Researcher: The target is a BrnT family toxin from Gammaproteobacteria: MPVLSLFGLIFEWHDDKFELVHKKRGITLDEVASVFFDSNSLEKEDFGAYSEQRTLIIGMSNQARLLVVVWTQRDETYRIITAFFPTKHQEREYAHARH

The starting design is an antibody Fv: VH: QVQLVQSGAEVKKPGASVKVSCKAFGYTFTHFYIHWVRQAPGQGLEWVGWIDPNNGDTRYAQKFQGRVTMTRDTSISTAYMELSRLRSDDTAVYYCARLPVTSPYGFQSWGQGTMVTVSS VL: DIQMTQSPSSVSASVGDRVTIACQASQYVVSLYNWYQQRPGKAPQLLIYKAKNLYSGVPSRFSGSGSGTDFTLTINSLQPEDFATYYCQQLTPETATFGGGTKLEIK

In silico complex, binder last:
Amino acid sequence: MPVLSLFGLIFEWHDDKFELVHKKRGITLDEVASVFFDSNSLEKEDFGAYSEQRTLIIGMSNQARLLVVVWTQRDETYRIITAFFPTKHQEREYAHARH
Amino acid sequence: QVQLVQSGAEVKKPGASVKVSCKAFGYTFTHFYIHWVRQAPGQGLEWVGWIDPNNGDTRYAQKFQGRVTMTRDTSISTAYMELSRLRSDDTAVYYCARLPVTSPYGFQSWGQGTMVTVSS
Amino acid sequence: DIQMTQSPSSVSASVGDRVTIACQASQYVVSLYNWYQQRPGKAPQLLIYKAKNLYSGVPSRFSGSGSGTDFTLTINSLQPEDFATYYCQQLTPETATFGGGTKLEIK
């Protein structure tokens, strides 16, 4: 599994998933990583995984757009599962959490 | 456990250079930036810059550009900060610090600080 | 470089008082906003991370708030051990900029 150092932090990314995220949605790993530097981001447990605990983060990227990033913690790394654009409901959740 | 151990206090004359070391323990040295922060006596914290130990890339605060050089030796997990053309107002405690892998995202691990005194 | 303006630079207060410290970034970028407490002769200690979250072991009388470029640290019911210097920090992917600090002194 590839390991990338971005912004002084370590990210893991599945290559097949990364190709889909990048080609289909135009989201780069750099932009995904920048979401972890949003003080206003909203983190919540992702209910879709039995065998590992996943975290969903809704946050502003360094390209001034909201992303949803699904990730899990590994020792010294952030394992990125996937990234996509928020629904309108998720956009509202983010806006309300700012208050 | 993450630990950063710095070199000892230095006394220097104006115009000299100083090189402070920061040895890392308890994590993979090449995976995380080392930041340097200084504090003059009775004054606030001032960010100096960072080094990426993996490739040697650096970023310096504008105030220090041209006078500071950050390097590392990955074989001994040690980062260095060298400040040249020292002035009396460079008298400060110099800290190294590292970000953790996960939340909380902040400088939780600091070196003990290195006092650098610049006087005639 | 982004500048962090912190106010007040010092405050004199009594045990039991409520204290609020403000911090403002010179421009908006996506970034983390943290608060540190520093006692004399010691390295800073993380107090608040990601604007609002208490670091492990920090008493609930501390709270952080704010969004955009404007952030505050509030200490409710000040205790003797809270007399220290406080710093805000903007942490971006590329820089780590501190506010000028607020020295909290006993009245």

How does it sit on the toxin?

Modeller: All structures and outcomes here are computed predictions, with nothing measured in a lab. Numbering is sequential along each chain, not by an antibody scheme.

Heavy-chain H31 and Y33 lie against the target's F7, G8 and I10, while heavy-chain T28, F32 and CDR-H3 meet the region around target E76 and Y78. Light-chain S31 and L32 form backbone-to-backbone hydrogen bonds with target F37, and S31 also with S39. Light-chain K50 forms a salt bridge with target E43, and light-chain P93 rests on target F7 and F37.

Researcher: What does light-chain P93R, in CDR-L3, do?

Modeller: It ranks far worse than the starting design. Proline sits against target F7 and F37, whereas with arginine the binder cannot be placed reliably. A charged group probably suits this aromatic patch poorly.

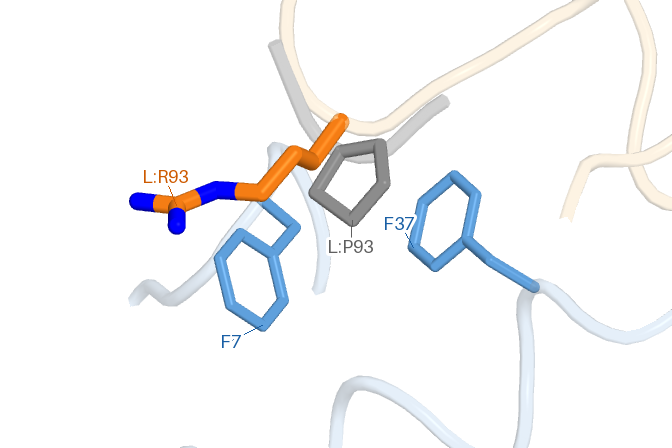
Light-chain P93R beside target F7 and F37, with the old side chain gray, the new one orange and target residues blue. Only one of the repeated predictions is pictured each time, with dashes for its possible hydrogen bonds; the text goes by what most predictions agree on, which may be fewer bonds.

Researcher: And light-chain K50L, in CDR-L2?

Modeller: This is a far poorer predicted binder than the start. Lysine touches target S39, hydrogen-bonds to S41 and pairs with E43. Leucine can make neither polar interaction, which may be why no dependable pose emerges.

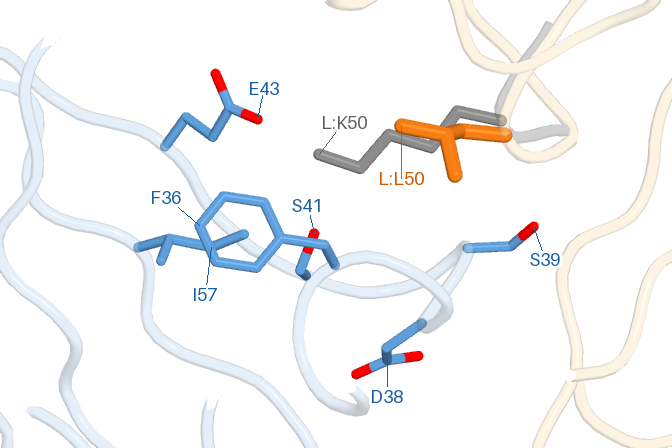
Light-chain K50L, laid onto the earlier pose, near target S39, S41 and E43.

Researcher: What about heavy-chain L99P, in CDR-H3?

Modeller: It ranks better and becomes the best design so far. Leucine only grazes target L9, and proline has no lasting contact, but the loop's contacts rearrange. Heavy-chain S103 takes over backbone hydrogen bonding to target Y78 from V101 and T102, heavy-chain P104 meets target L9 and F36, and heavy-chain Y105 leaves Y78. Proline's restricted backbone plausibly favors a better-fitting loop.

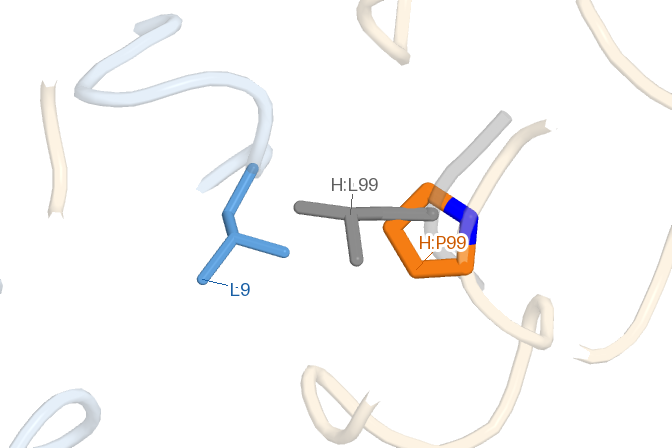
Heavy-chain L99P near target L9.

Researcher: With L99P carried forward, how does light-chain P93Y fare?

Modeller: It is predicted to be neutral, so proline stays. Tyrosine keeps the contacts with target F7 and F37 and adds N62. An uncharged ring seems acceptable here, though its extra reach brings no evident gain.

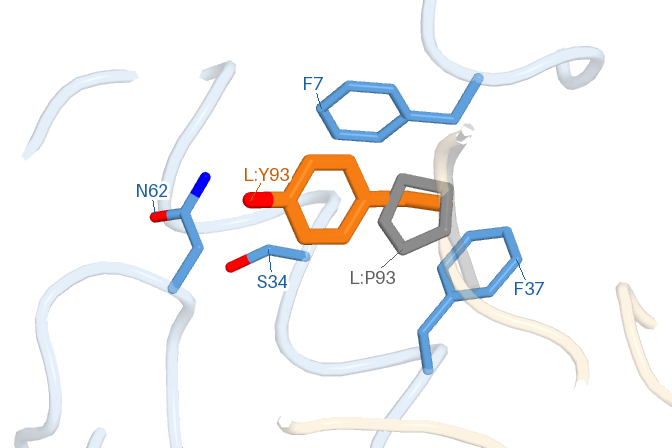
Light-chain P93Y with target F7, S34, F37 and N62.

Researcher: Light-chain A51D, in CDR-L2?

Modeller: That is predicted to destabilize the complex greatly. Alanine just brushes target S39, and with aspartate the placement becomes uncertain. The acidic target residues D38 and E43 might repel it, but no contact establishes that.

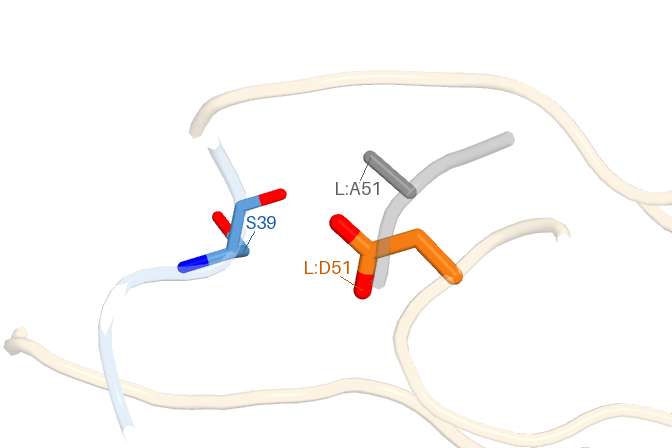
Light-chain A51D next to target S39.

Researcher: What happens with heavy-chain G106Q, in CDR-H3?

Modeller: It is expected to be a stronger binder, and the mutation joins L99P. Glycine makes no consistent contact, while glutamine hydrogen-bonds to the backbone of target E76 and lies against E76 and Y78.

The pose also shifts. Heavy-chain T28 and H31 give up hydrogen bonds to target E76, which gains a salt bridge with heavy-chain R98. The H31 backbone now bonds to target S5, and heavy-chain F32 reaches target I10. Both the new amide and this reseating may contribute.

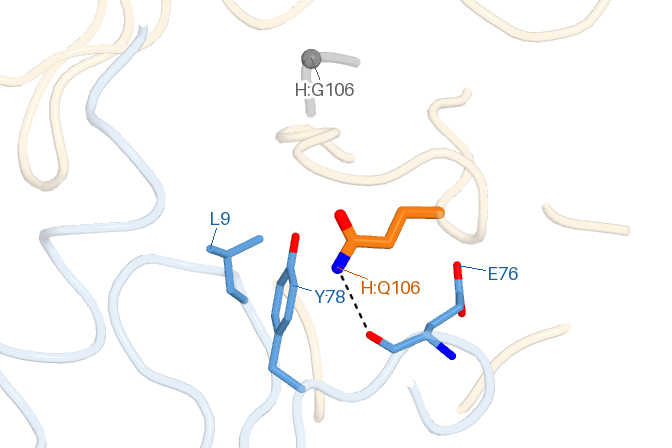
Heavy-chain G106Q with target L9, E76 and Y78, the old binder laid onto the new pose.

Researcher: How about heavy-chain Y33L, in CDR-H1?

Modeller: It ranks far worse than the best design so far. Tyrosine covers target F7 and G8 and hydrogen-bonds to the F7 backbone; leucine retains only G8. The recently gained contacts with target S5 and I10 also go, though hydrogen bonds form elsewhere. Tyrosine's ring and hydroxyl appear well matched to this target loop.

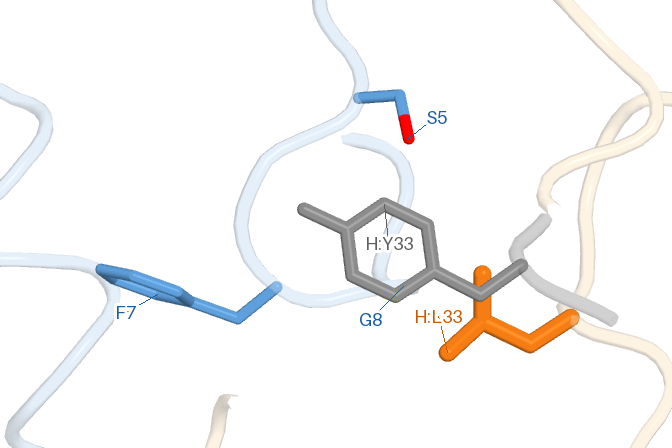
Heavy-chain Y33L beside target S5, F7 and G8.

Researcher: And light-chain S31R, in CDR-L1?

Modeller: The prediction is strongly deleterious. The backbone bonds to target S39 survive, but the one to F37 disappears, and heavy-chain P100 loses target G8, L9 and F37. A long, charged side chain may disturb the close approach that backbone pairing needs.

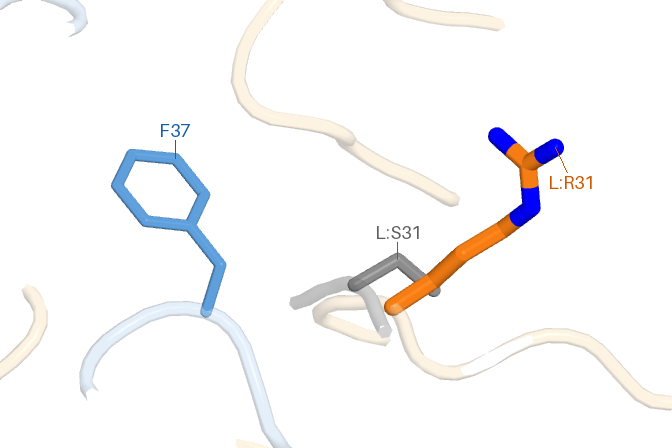
Light-chain S31R near target F37.

Researcher: What does light-chain T92V do in CDR-L3?

Modeller: It ranks worse. Both residues merely skim target F37, so direct contacts don't explain it. Elsewhere, heavy-chain P100 loses target G8 and light-chain V30 loses F37, suggesting an indirect cost of exchanging a hydroxyl for a methyl.

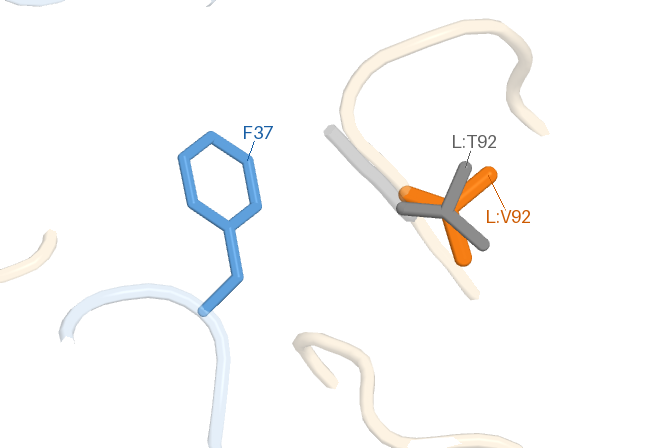
Light-chain T92V beside target F37.

Researcher: Heavy-chain D52T, in CDR-H2?

Modeller: The design ranks about the same, and the mutation is not kept. Aspartate has only a glancing contact with target S5 and threonine has no persistent one, so little seems at stake.

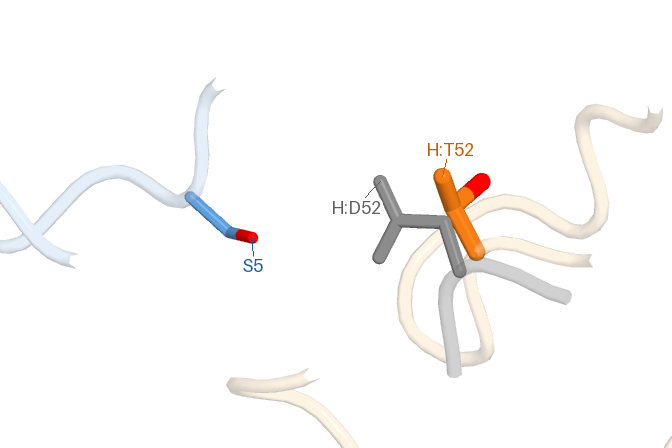
Heavy-chain D52T near target S5.

Researcher: How does heavy-chain Y105R, in CDR-H3, fare?

Modeller: It is a better predicted binder, making heavy-chain L99P/G106Q/Y105R the best design so far. Arginine keeps tyrosine's contact with target Q73 and extends to D75. Heavy-chain F107 also meets target E76, and light-chain P93 meets target S34. A positive charge plausibly suits the acidic D75 and E76 loop, although this arginine shows no salt bridge.

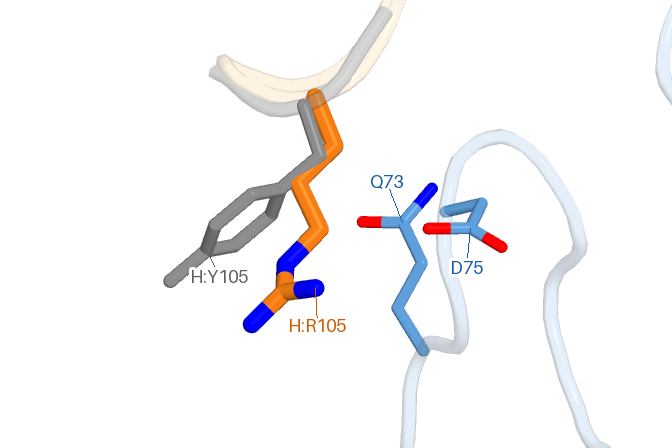
Heavy-chain Y105R with target Q73 and D75.

Researcher: On that background, what about light-chain S31G?

Modeller: It is predicted to be neutral, and serine stays. Glycine preserves the backbone bonds to target F37 and S39. Taken with the arginine result, this suggests the position works through its main chain and is best kept small.

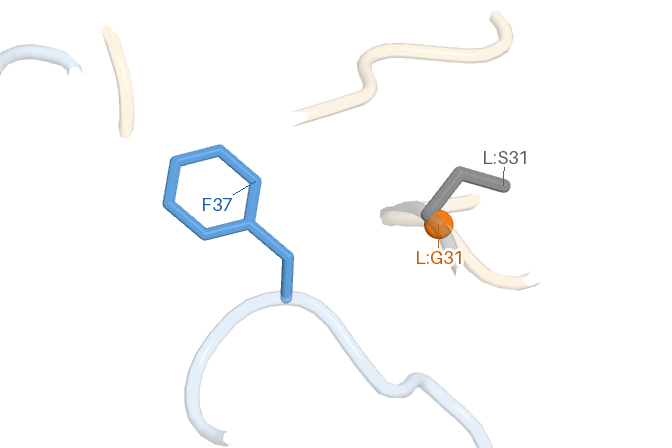
Light-chain S31G next to target F37.

Researcher: And heavy-chain S103F, in CDR-H3?

Modeller: A much weaker binder is expected. Serine hydrogen-bonds to target Q73 and touches Y78. Phenylalanine spreads across target W71, Q73, E76 and Y78 but forfeits that bond, while heavy-chain H31 loses its bond to target S5 and heavy-chain P100 loses target G8 and L9. The added bulk probably displaces other parts of the interface.

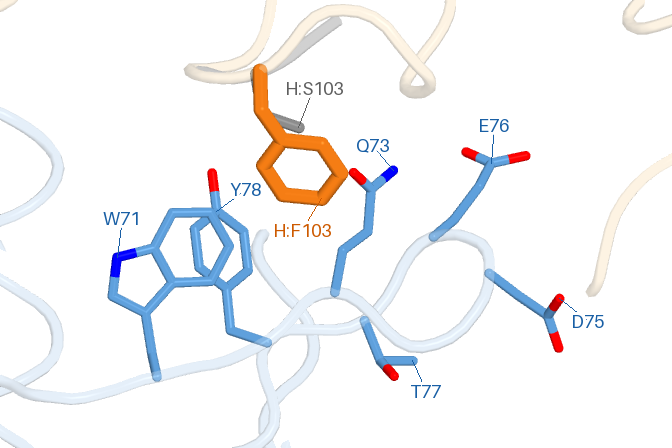
Heavy-chain S103F among target W71, Q73, E76 and Y78.

Researcher: What does heavy-chain Y33L do now that Y105R is present?

Modeller: Again it ranks far worse. This time leucine touches both target F7 and G8, yet still lacks the hydrogen bond to the F7 backbone. That loss in both designs points to the bond, though the hydroxyl's contribution cannot be separated from the ring's.

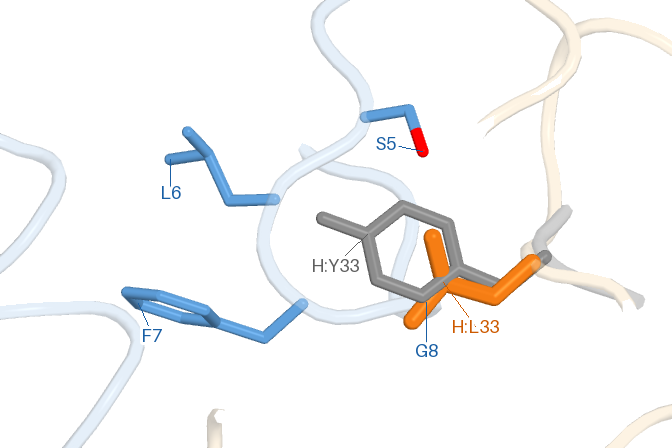
Heavy-chain Y33L with target S5, L6, F7 and G8.

Researcher: Light-chain L91Y, in CDR-L3?

Modeller: It is predicted to be highly deleterious. Leucine hardly reaches target F37, whereas tyrosine presses against it. However, heavy-chain H31, F32 and Y33 lose interactions with target S5, I10 and F7, and heavy-chain T28 and H31 return to target E76. The larger ring seems to push the binder toward its earlier seating.

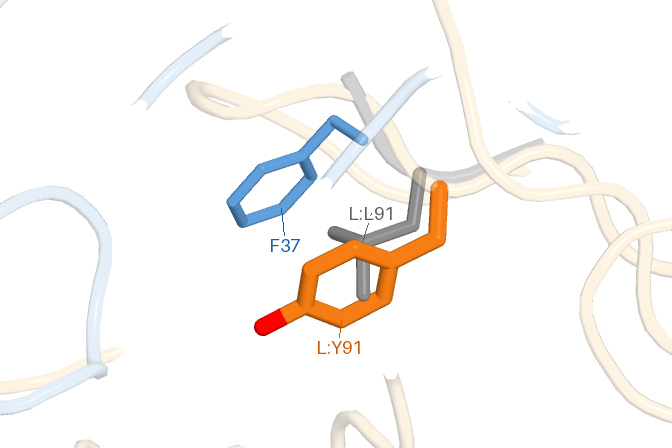
Light-chain L91Y beside target F37.

Researcher: How about light-chain L32Y, in CDR-L1?

Modeller: This is a much poorer predicted binder. Tyrosine keeps leucine's backbone bond and packing with target F37 and adds S39, but heavy-chain P100 comes away from target G8, L9 and F37. Extra size here may hold CDR-H3 off the surface.

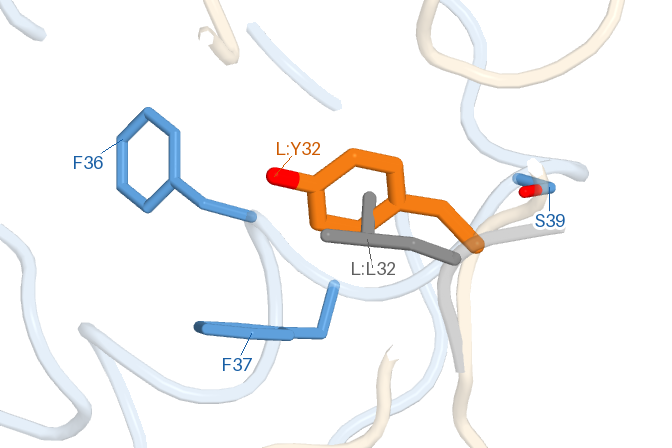
Light-chain L32Y with target F36, F37 and S39.

Researcher: And light-chain P93L?

Modeller: The ranking is essentially unchanged, so proline remains. Leucine holds the same contacts with target F7, S34 and F37 and adds N62. As with tyrosine, an uncharged, largely hydrophobic residue appears sufficient.

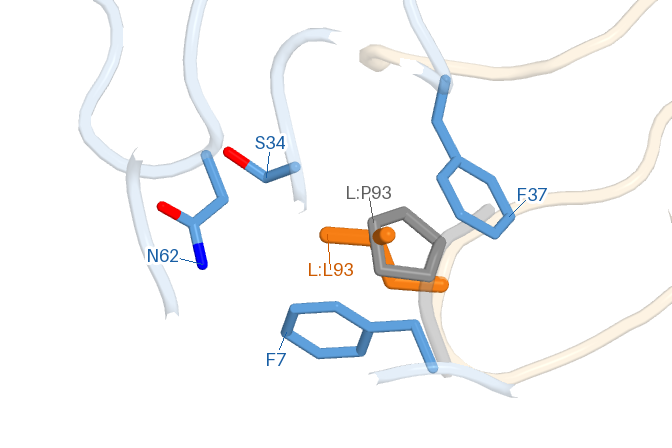
Light-chain P93L with target F7, S34, F37 and N62.

Researcher: Which design is best overall?

Modeller: Heavy-chain L99P/G106Q/Y105R, with the light chain unchanged. It ranks far better than the start, and its interface is confidently predicted. Its sequence is: VH: QVQLVQSGAEVKKPGASVKVSCKAFGYTFTHFYIHWVRQAPGQGLEWVGWIDPNNGDTRYAQKFQGRVTMTRDTSISTAYMELSRLRSDDTAVYYCARPPVTSPRQFQSWGQGTMVTVSS VL: DIQMTQSPSSVSASVGDRVTIACQASQYVVSLYNWYQQRPGKAPQLLIYKAKNLYSGVPSRFSGSGSGTDFTLTINSLQPEDFATYYCQQLTPETATFGGGTKLEIK

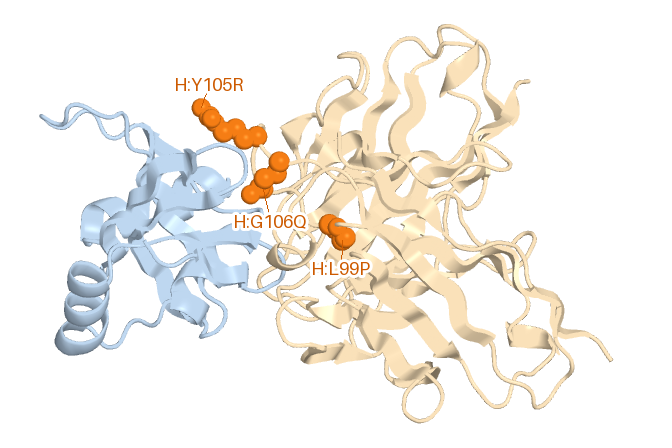
The whole final complex, with the target pale blue, the binder pale orange and the heavy-chain L99P/G106Q/Y105R side chains as orange spheres.

Researcher: So what does this target want from a binder?

Modeller: Around target Q73, D75, E76 and Y78, the predictions favor a polar, positively charged CDR-H3. That means heavy-chain R98 for the salt bridge, R105 beside the acidic loop, Q106 bonding to the target backbone, and small hydrogen-bonding residues at 102 and 103. Proline is favored at heavy-chain 99, apparently for loop shape.

On the target's F7 and F37 side, they favor tyrosine at heavy-chain 33, close packing by heavy-chain P100, and proline, leucine or tyrosine at light-chain 93. They also favor serine or glycine at light-chain 31 for backbone pairing, threonine over valine at light-chain 92, and lysine at light-chain 50 facing target E43.

They disfavor arginine at light-chain 31 or 93, aspartate at light-chain 51, and leucine in place of heavy-chain Y33 or light-chain K50. Aromatic bulk at heavy-chain 103 or light-chain 32 or 91 is also disfavored: in the models, each adds local contact while costing the heavy chain interactions along target S5 to I10.